Biochemist: The target is bacterial thioredoxin: MISTSDANFEAEVLQSDVPVLVDFWAEWCGPCKMIAPILDEIAGEFEGRVKVAKLNIDENSTTPPKYGVRGIPTLMLFKNGEVDATQVGALSKSQLVNFLNDNL

The starting nanobody is: QLQLVESGGGLVQPGGSLRLSCEASGFFYSIIPNGWYRQAPGKQRELVAYILSDGSTKYADSVKGRFTISRDNAKNTVYLQMNSLRPEDTAIYYCAKGDEDYSGRVTIYWGKGTPVTVSS

The predicted pose of the binder on its target:
């Protein structure tokens, strides 16, 4: 799983040739930490089909408001520089896999 | 619904101290406060400090050793003790609280802010 930031979001997410699933999170967010290991598993299982990235909203204050992030965890699937699908809240692994299969 | 009210801001000389308070009211799904954030004119809002339910704390490097976050659970209040204030600490200070719902979504609630000016 890749860490992204306000500084590299354009290059790493918007200009990616591979779809990017971005996890908006914070260290104080219990549900965010609960899904983190699931996202690590997904990153390995979907290697080559999707890149999984995370963006810490406390360290990066520009990007979250730009995409209307008001709750966390928020998972946004980016394709060709645009938001393709969004999920908010903690998901099970099967729900995450279904989300990706439905939108990739 | 959650309401957050900050108080304790004002004008203070460099080297001075202020104590900010944030009183929370309304329904909480989670009892976990709370961060303090600040926004200086023309700058982005930045994290100052947060405190977790287990009492652990984190501080921005720029305020470590000068600011202390604490809480009084009986009053639903979180404090920021600011010592050795500098002109660069001038900002509007915001209290924030995450509130977790049953779907595992944490919504961030913000107070209206309390201005702090550090000036000679």
């Amino acid at each position: 799983m890749i860490s992204t930031s306000d500084a590299n979001f354009e290059a790493e997410v918007l200009q990616s040739d591979v779809p990017v699933l971005v996890d908006f999170w914070a260290e104080w967010c219990g549900p965010c930490k609960m899904i983190a290991p699931i996202l690590d598993e997904i990153a390995g299982e979907f290697e080559g089909r999707v890149k999984v990235a995370k963006l810490n909203i406390d360290e990066n204050s520009t990007t979250p408001p730009k995409y209307g992030v008001r709750g966390i965890p928020t998972l946004m699937l980016f394709k060709n520089g645009e938001v393709d699908a969004t999920q908010v809240g903690a998901l099970s692994k099967s729900q995450l896999v279904n989300f990706l299969n439905d939108n990739l | 619904q959650l309401q957050l009210v900050e108080s304790g801001g004002g004008l203070v000389q460099p080297g001075g101290s202020l104590r900010l308070s944030c009183e929370a009211s309304g329904f909480f799904y989670s009892i976990i406060p709370n961060g303090w954030y600040r926004q200086a004119p023309g700058k982005q809002r930045e994290l100052v400090a947060y405190i977790l339910s287990d009492g652990s704390t984190k501080y921005a490097d720029s305020v470590k050793g000068r600011f202390t976050i604490s809480r009084d659970n009986a009053k639903n209040t979180v404090y920021l003790q600011m010592n050795s204030l500098r002109p660069e600490d001038t900002a509007i200070y915001y209290c924030a609280k995450g509130d977790e719902d049953y779907s595992g979504r944490v919504t961030i609630y913000w107070g209206k802010g309390t201005p702090v000016t550090v000036s000679s």

Structural biologist: All the structures and binding outcomes we discuss are computed, not measured.

Biochemist: Numbering sequentially along each chain, what does V106W in the nanobody's CDR3 do?

Structural biologist: Val106 rests against the target's Trp28, Cys29, Pro31 and Ile72, and its backbone hydrogen-bonds to that of Ile72. The mutant is predicted to bind far more weakly. It has no reliable placement on the target, probably because tryptophan is too large for this spot.

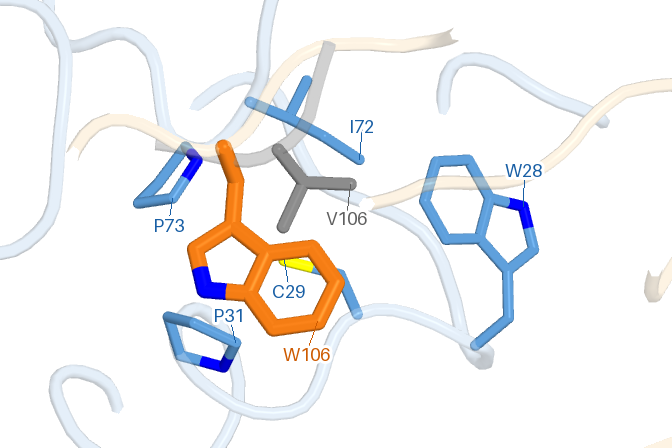
V106W, with the old side chain gray, the new one orange, and target residues Trp28, Cys29, Pro31 and Ile72 blue. Only one of the repeated predictions is pictured each time, with dashes for its possible hydrogen bonds; the text counts only contacts that most of the models share.

Biochemist: What about L52I, in CDR2?

Structural biologist: Leu52 touches target Trp28. Predicted binding is stronger with isoleucine, so this mutant becomes the template for further substitutions. Ile52 still meets Trp28, while binder Val106 loses its packing against target Ile72. These contacts don't explain the gain.

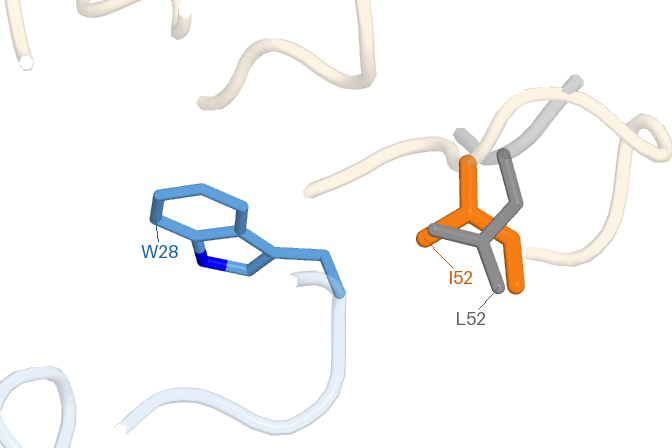
L52I beside target Trp28.

Biochemist: And E100Y, in CDR3?

Structural biologist: Glu100 lies against target Pro31. This mutant is far inferior by the score. Tyrosine touches the same proline, so the cause is unclear, though the lost charge or added bulk may matter.

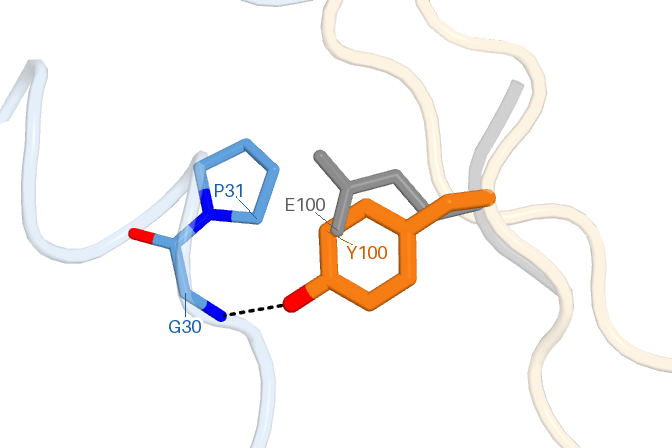
E100Y with target Gly30 and Pro31.

Biochemist: How does G104P fare, further along that loop?

Structural biologist: Gly104 makes a backbone-to-backbone hydrogen bond with target Ala90. The mutant is expected to be a much weaker binder, and no convincing complex emerges. Proline lacks an amide hydrogen and restricts the backbone, either of which could disrupt that pairing.

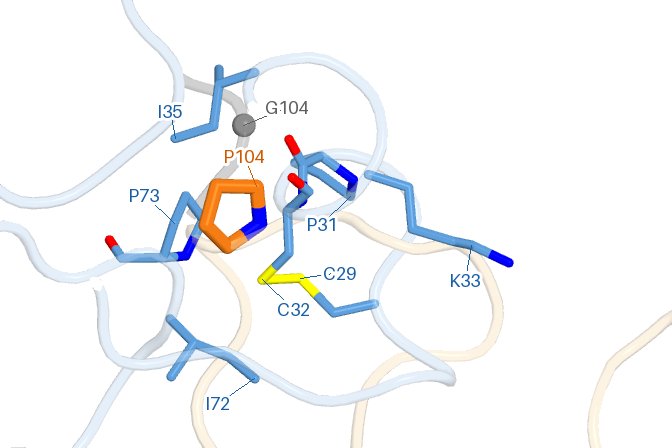
G104P laid onto the template's pose, near target Cys29, Pro31, Cys32 and Ile72.

Biochemist: What happens with T107V?

Structural biologist: Thr107, also in CDR3, only grazes target Arg70 and Gly71. Predicted binding is much weaker. Valine has a similar shape and brushes the same residues, so the contacts offer no explanation. Perhaps the hydroxyl helps the loop hold its conformation.

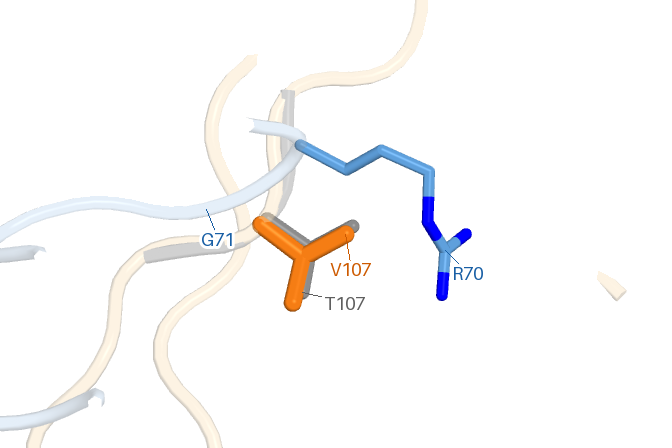
T107V next to target Arg70 and Gly71.

Biochemist: And nearby R105Q?

Structural biologist: Arg105 leans on target Val88. The mutant is predicted to bind more weakly. Glutamine keeps that contact, but its shorter side chain may offer less surface to this nonpolar neighbor.

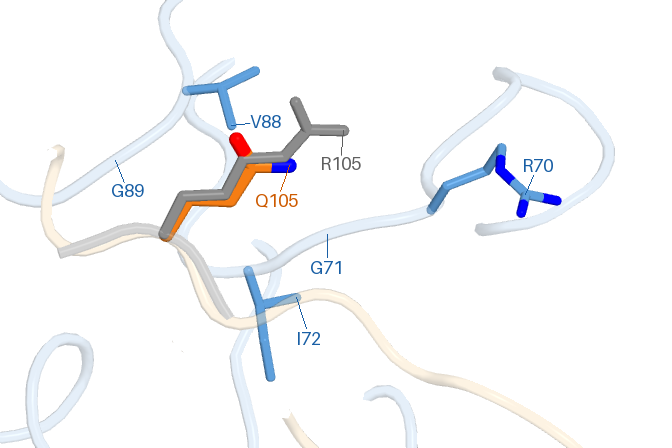
R105Q with target Gly71, Ile72, Val88 and Gly89.

Biochemist: What does T107Y do?

Structural biologist: It replaces the threonine that skims target Arg70 and Gly71, and the result is far inferior by the score. Tyrosine presses against both, binder Lys58 gains a salt bridge to target Glu59, and binder Arg105 reaches target Gly89. However, the binder's Pro33 leaves target Trp28, and its Gln44 and Arg45 lose hydrogen bonds to target Thr62 and Ser61. Given the valine result, this position may need something both small and polar.

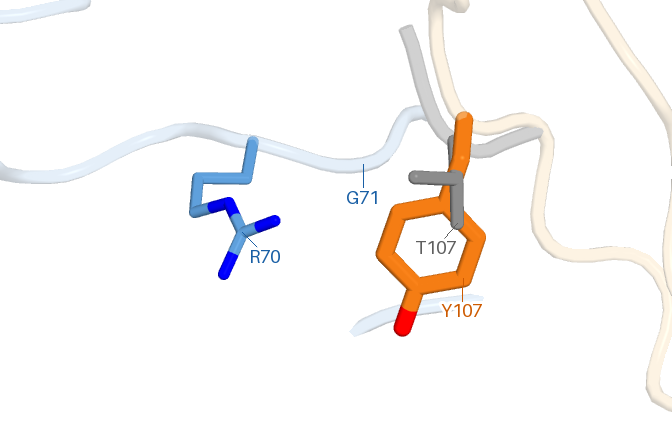
T107Y beside target Arg70 and Gly71.

Biochemist: How about I108L, the next residue in CDR3?

Structural biologist: In the template, Ile108 contacts target Trp28 and Ile72 and shares a backbone hydrogen bond with Arg70. The mutant is expected to be a weaker binder. Leucine retains only Trp28, and although binder Arg105 picks up target Gly71, binder Arg45 loses its bond to target Ser61. Moving the side-chain branch probably disturbs both packing and backbone alignment.

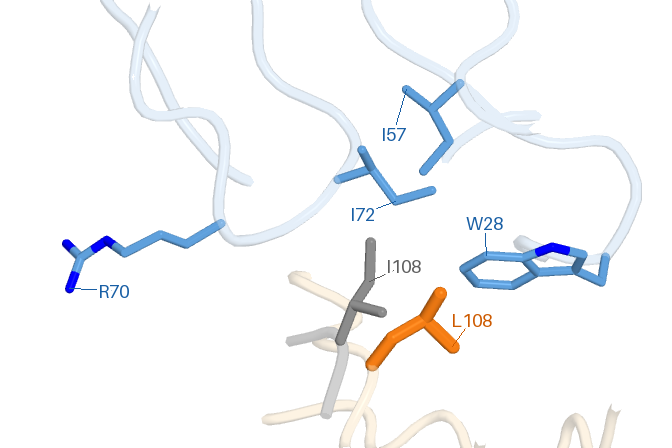
I108L among target Trp28, Ile57, Arg70 and Ile72.

Biochemist: What comes of Y50K, in CDR2?

Structural biologist: Tyr50 sits against target Trp28. With lysine, predicted binding is far weaker, and the nanobody cannot be positioned with confidence. A flexible, charged chain is presumably a poor substitute for the aromatic ring here.

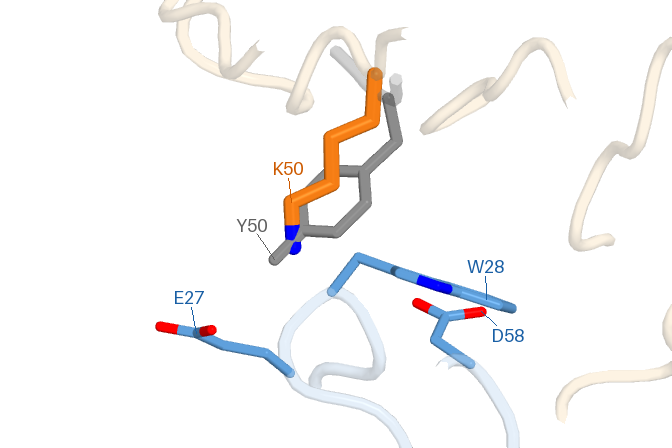
Y50K with target Glu27, Trp28 and Asp58.

Biochemist: And P33Y, in CDR1?

Structural biologist: Pro33 also touches target Trp28. The mutant is predicted to bind more tightly and becomes the template. Tyr33 keeps the Trp28 contact, while binder Ile52 loses its own. The larger side chain may cover the tryptophan better, or removing proline may relax the loop.

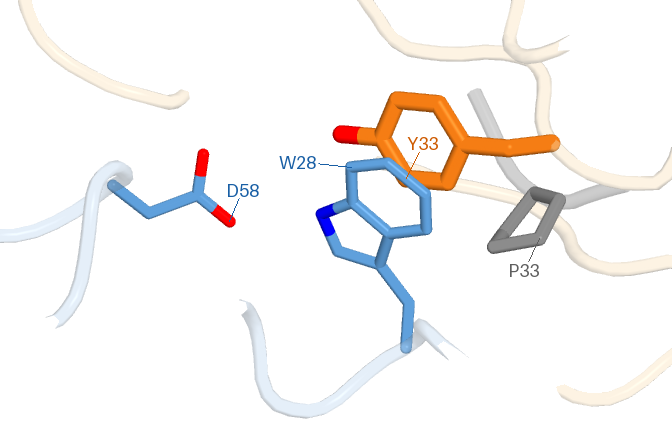
P33Y near target Trp28 and Asp58.

Biochemist: Back in CDR3, what about G104V?

Structural biologist: Gly104 still pairs with the backbone of target Ala90. Predicted binding is about the same, so the template keeps glycine. Valine preserves the bond and touches target Gly89. Binder Ile52 regains target Trp28, but binder Arg105 loses target Val88. Since a side chain fits here, proline's problem probably lies in the backbone.

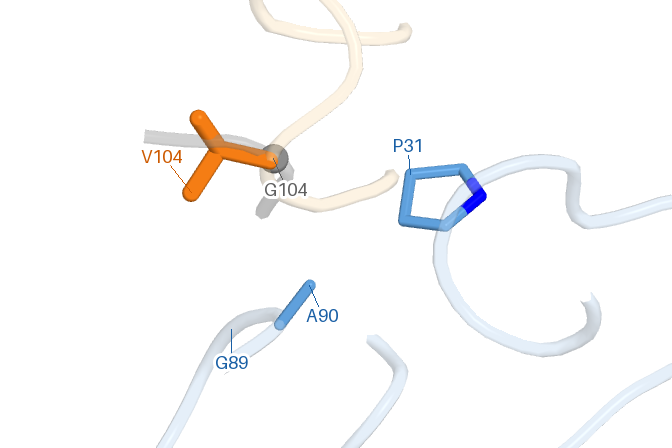
G104V with target Pro31, Gly89 and Ala90.

Biochemist: How does R105Y compare with the template?

Structural biologist: Arg105 rests on target Val88. The mutant is expected to be a much stronger binder, and it takes over as the template. Tyrosine lies against target Gly71, Ile72, Val88 and Gly89 and hydrogen-bonds to the Gly71 backbone, while binder Ser103 gains a backbone bond with target Ala90. A flat ring with a polar tip seems well suited to this patch of nonpolar side chains and exposed backbone.

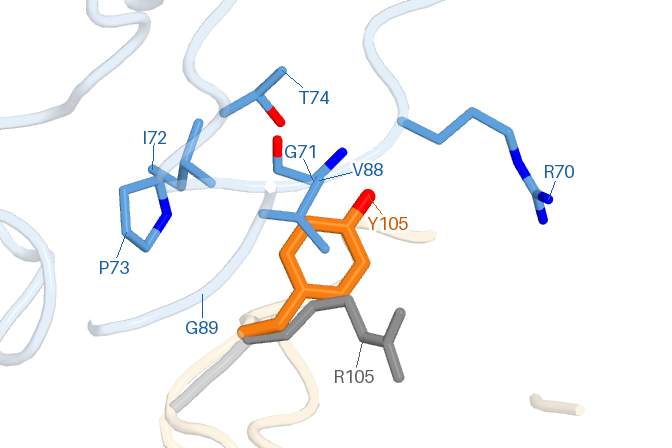
R105Y among target Gly71, Ile72, Val88 and Gly89.

Biochemist: What does Y33M change?

Structural biologist: Tyr33 contacts target Trp28. The methionine mutant is superior by the score and is carried forward. Its partner is still Trp28, so the reason is uncertain, but a flexible chain may mold to the indole ring better.

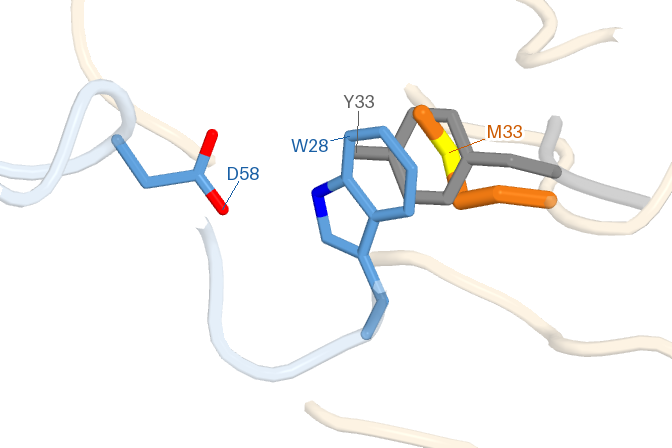
Y33M beside target Trp28 and Asp58.

Biochemist: And M33K?

Structural biologist: Met33 lies on that same tryptophan. The mutant is predicted to bind about equally well, and methionine stays. Lysine also touches Trp28, suggesting that its long aliphatic stem can do methionine's job.

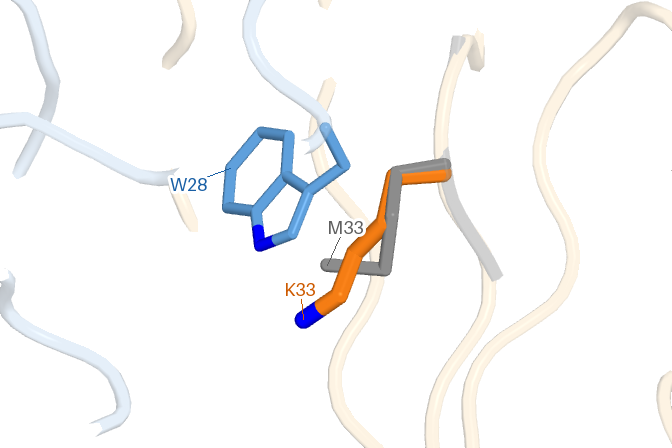
M33K next to target Trp28.

Biochemist: What about F28I, also in CDR1?

Structural biologist: The binder's Phe28 has no lasting contact with the target. Predicted binding is essentially unchanged, and the substitution is not kept. Isoleucine makes no steady contact either, which probably explains the indifference.

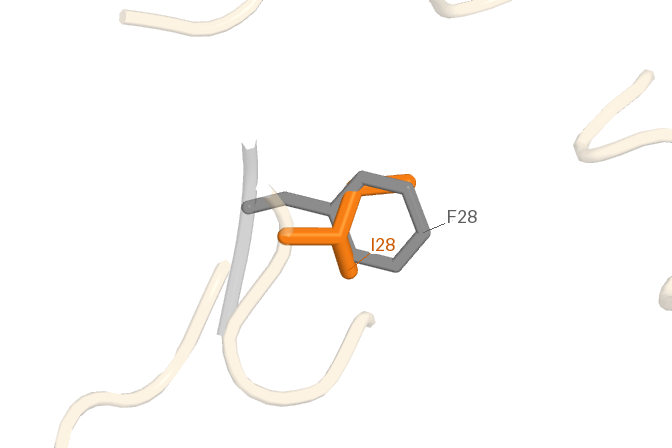
F28I, with no target residue close enough to draw.

Biochemist: How does Y105D turn out?

Structural biologist: Tyr105 spans target Gly71, Ile72, Val88 and Gly89, with a hydrogen bond to Gly71. The mutant is inferior by the score. Aspartate touches only Gly89, and binder Ser103 loses its bond to target Ala90. A short, charged group likely cannot cover the patch as the ring does.

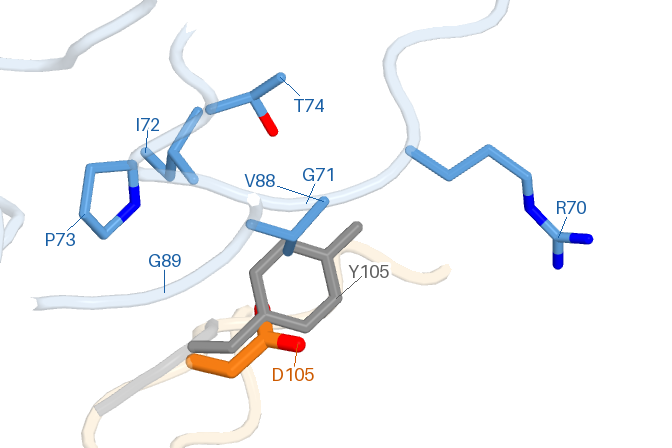
Y105D with target Gly71, Ile72, Val88 and Gly89.

Biochemist: And V106T?

Structural biologist: Val106 now touches target Trp28 and Pro31 and pairs with the Ile72 backbone. The mutant is about level by the score, so valine remains. Threonine loses Pro31 but keeps Trp28 and the backbone bond. Set beside the tryptophan result, this suggests that size matters more than polarity here.

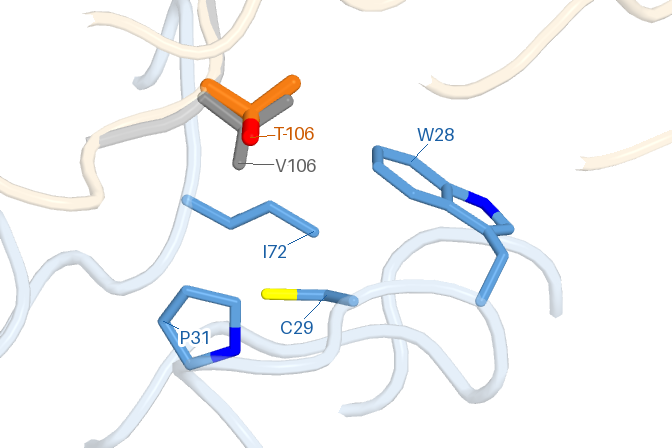
V106T among target Trp28, Cys29, Pro31 and Ile72.

Biochemist: Which design is best overall?

Structural biologist: The one carrying P33M/L52I/R105Y. Its complex is modelled with confidence, and it is predicted to bind far more tightly than the starting nanobody: QLQLVESGGGLVQPGGSLRLSCEASGFFYSIIMNGWYRQAPGKQRELVAYIISDGSTKYADSVKGRFTISRDNAKNTVYLQMNSLRPEDTAIYYCAKGDEDYSGYVTIYWGKGTPVTVSS

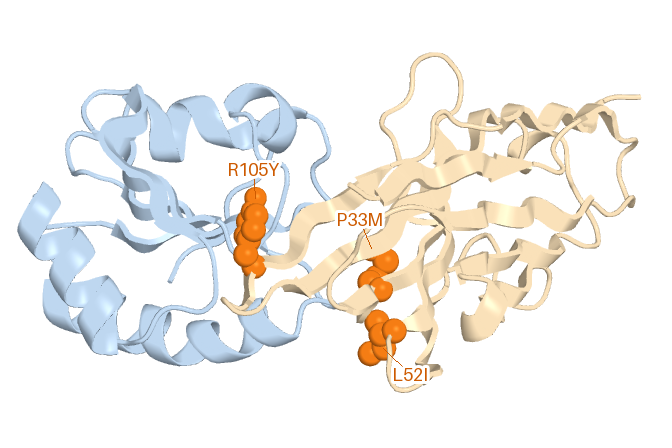
The final complex, with the target pale blue, the binder pale orange, and the side chains changed by P33M/L52I/R105Y as orange spheres.

Biochemist: So what does this target want from a binder?

Structural biologist: The predictions favor surrounding target Trp28 with the binder's Ile32, Met33, Tyr50, Ile52, Val106 and Ile108. They prefer a long, flexible chain at 33, tyrosine over lysine at 50, isoleucine over leucine at 52 and 108, and a small branched residue at 106.

They also favor tyrosine at 105, covering the target's Gly71, Ile72, Val88 and Gly89, and a CDR3 backbone that pairs with target Arg70, Ile72 and Ala90. The framework's Tyr37 and Gln44 add hydrogen bonds to target Asp58 and Thr62, though no mutant tests them.

They disfavor proline at 104, tryptophan at 106, shorter polar residues at 105 and tyrosine in place of Glu100. Thr107 is best kept too: it hardly meets the target, yet both valine and tyrosine there greatly weaken predicted binding.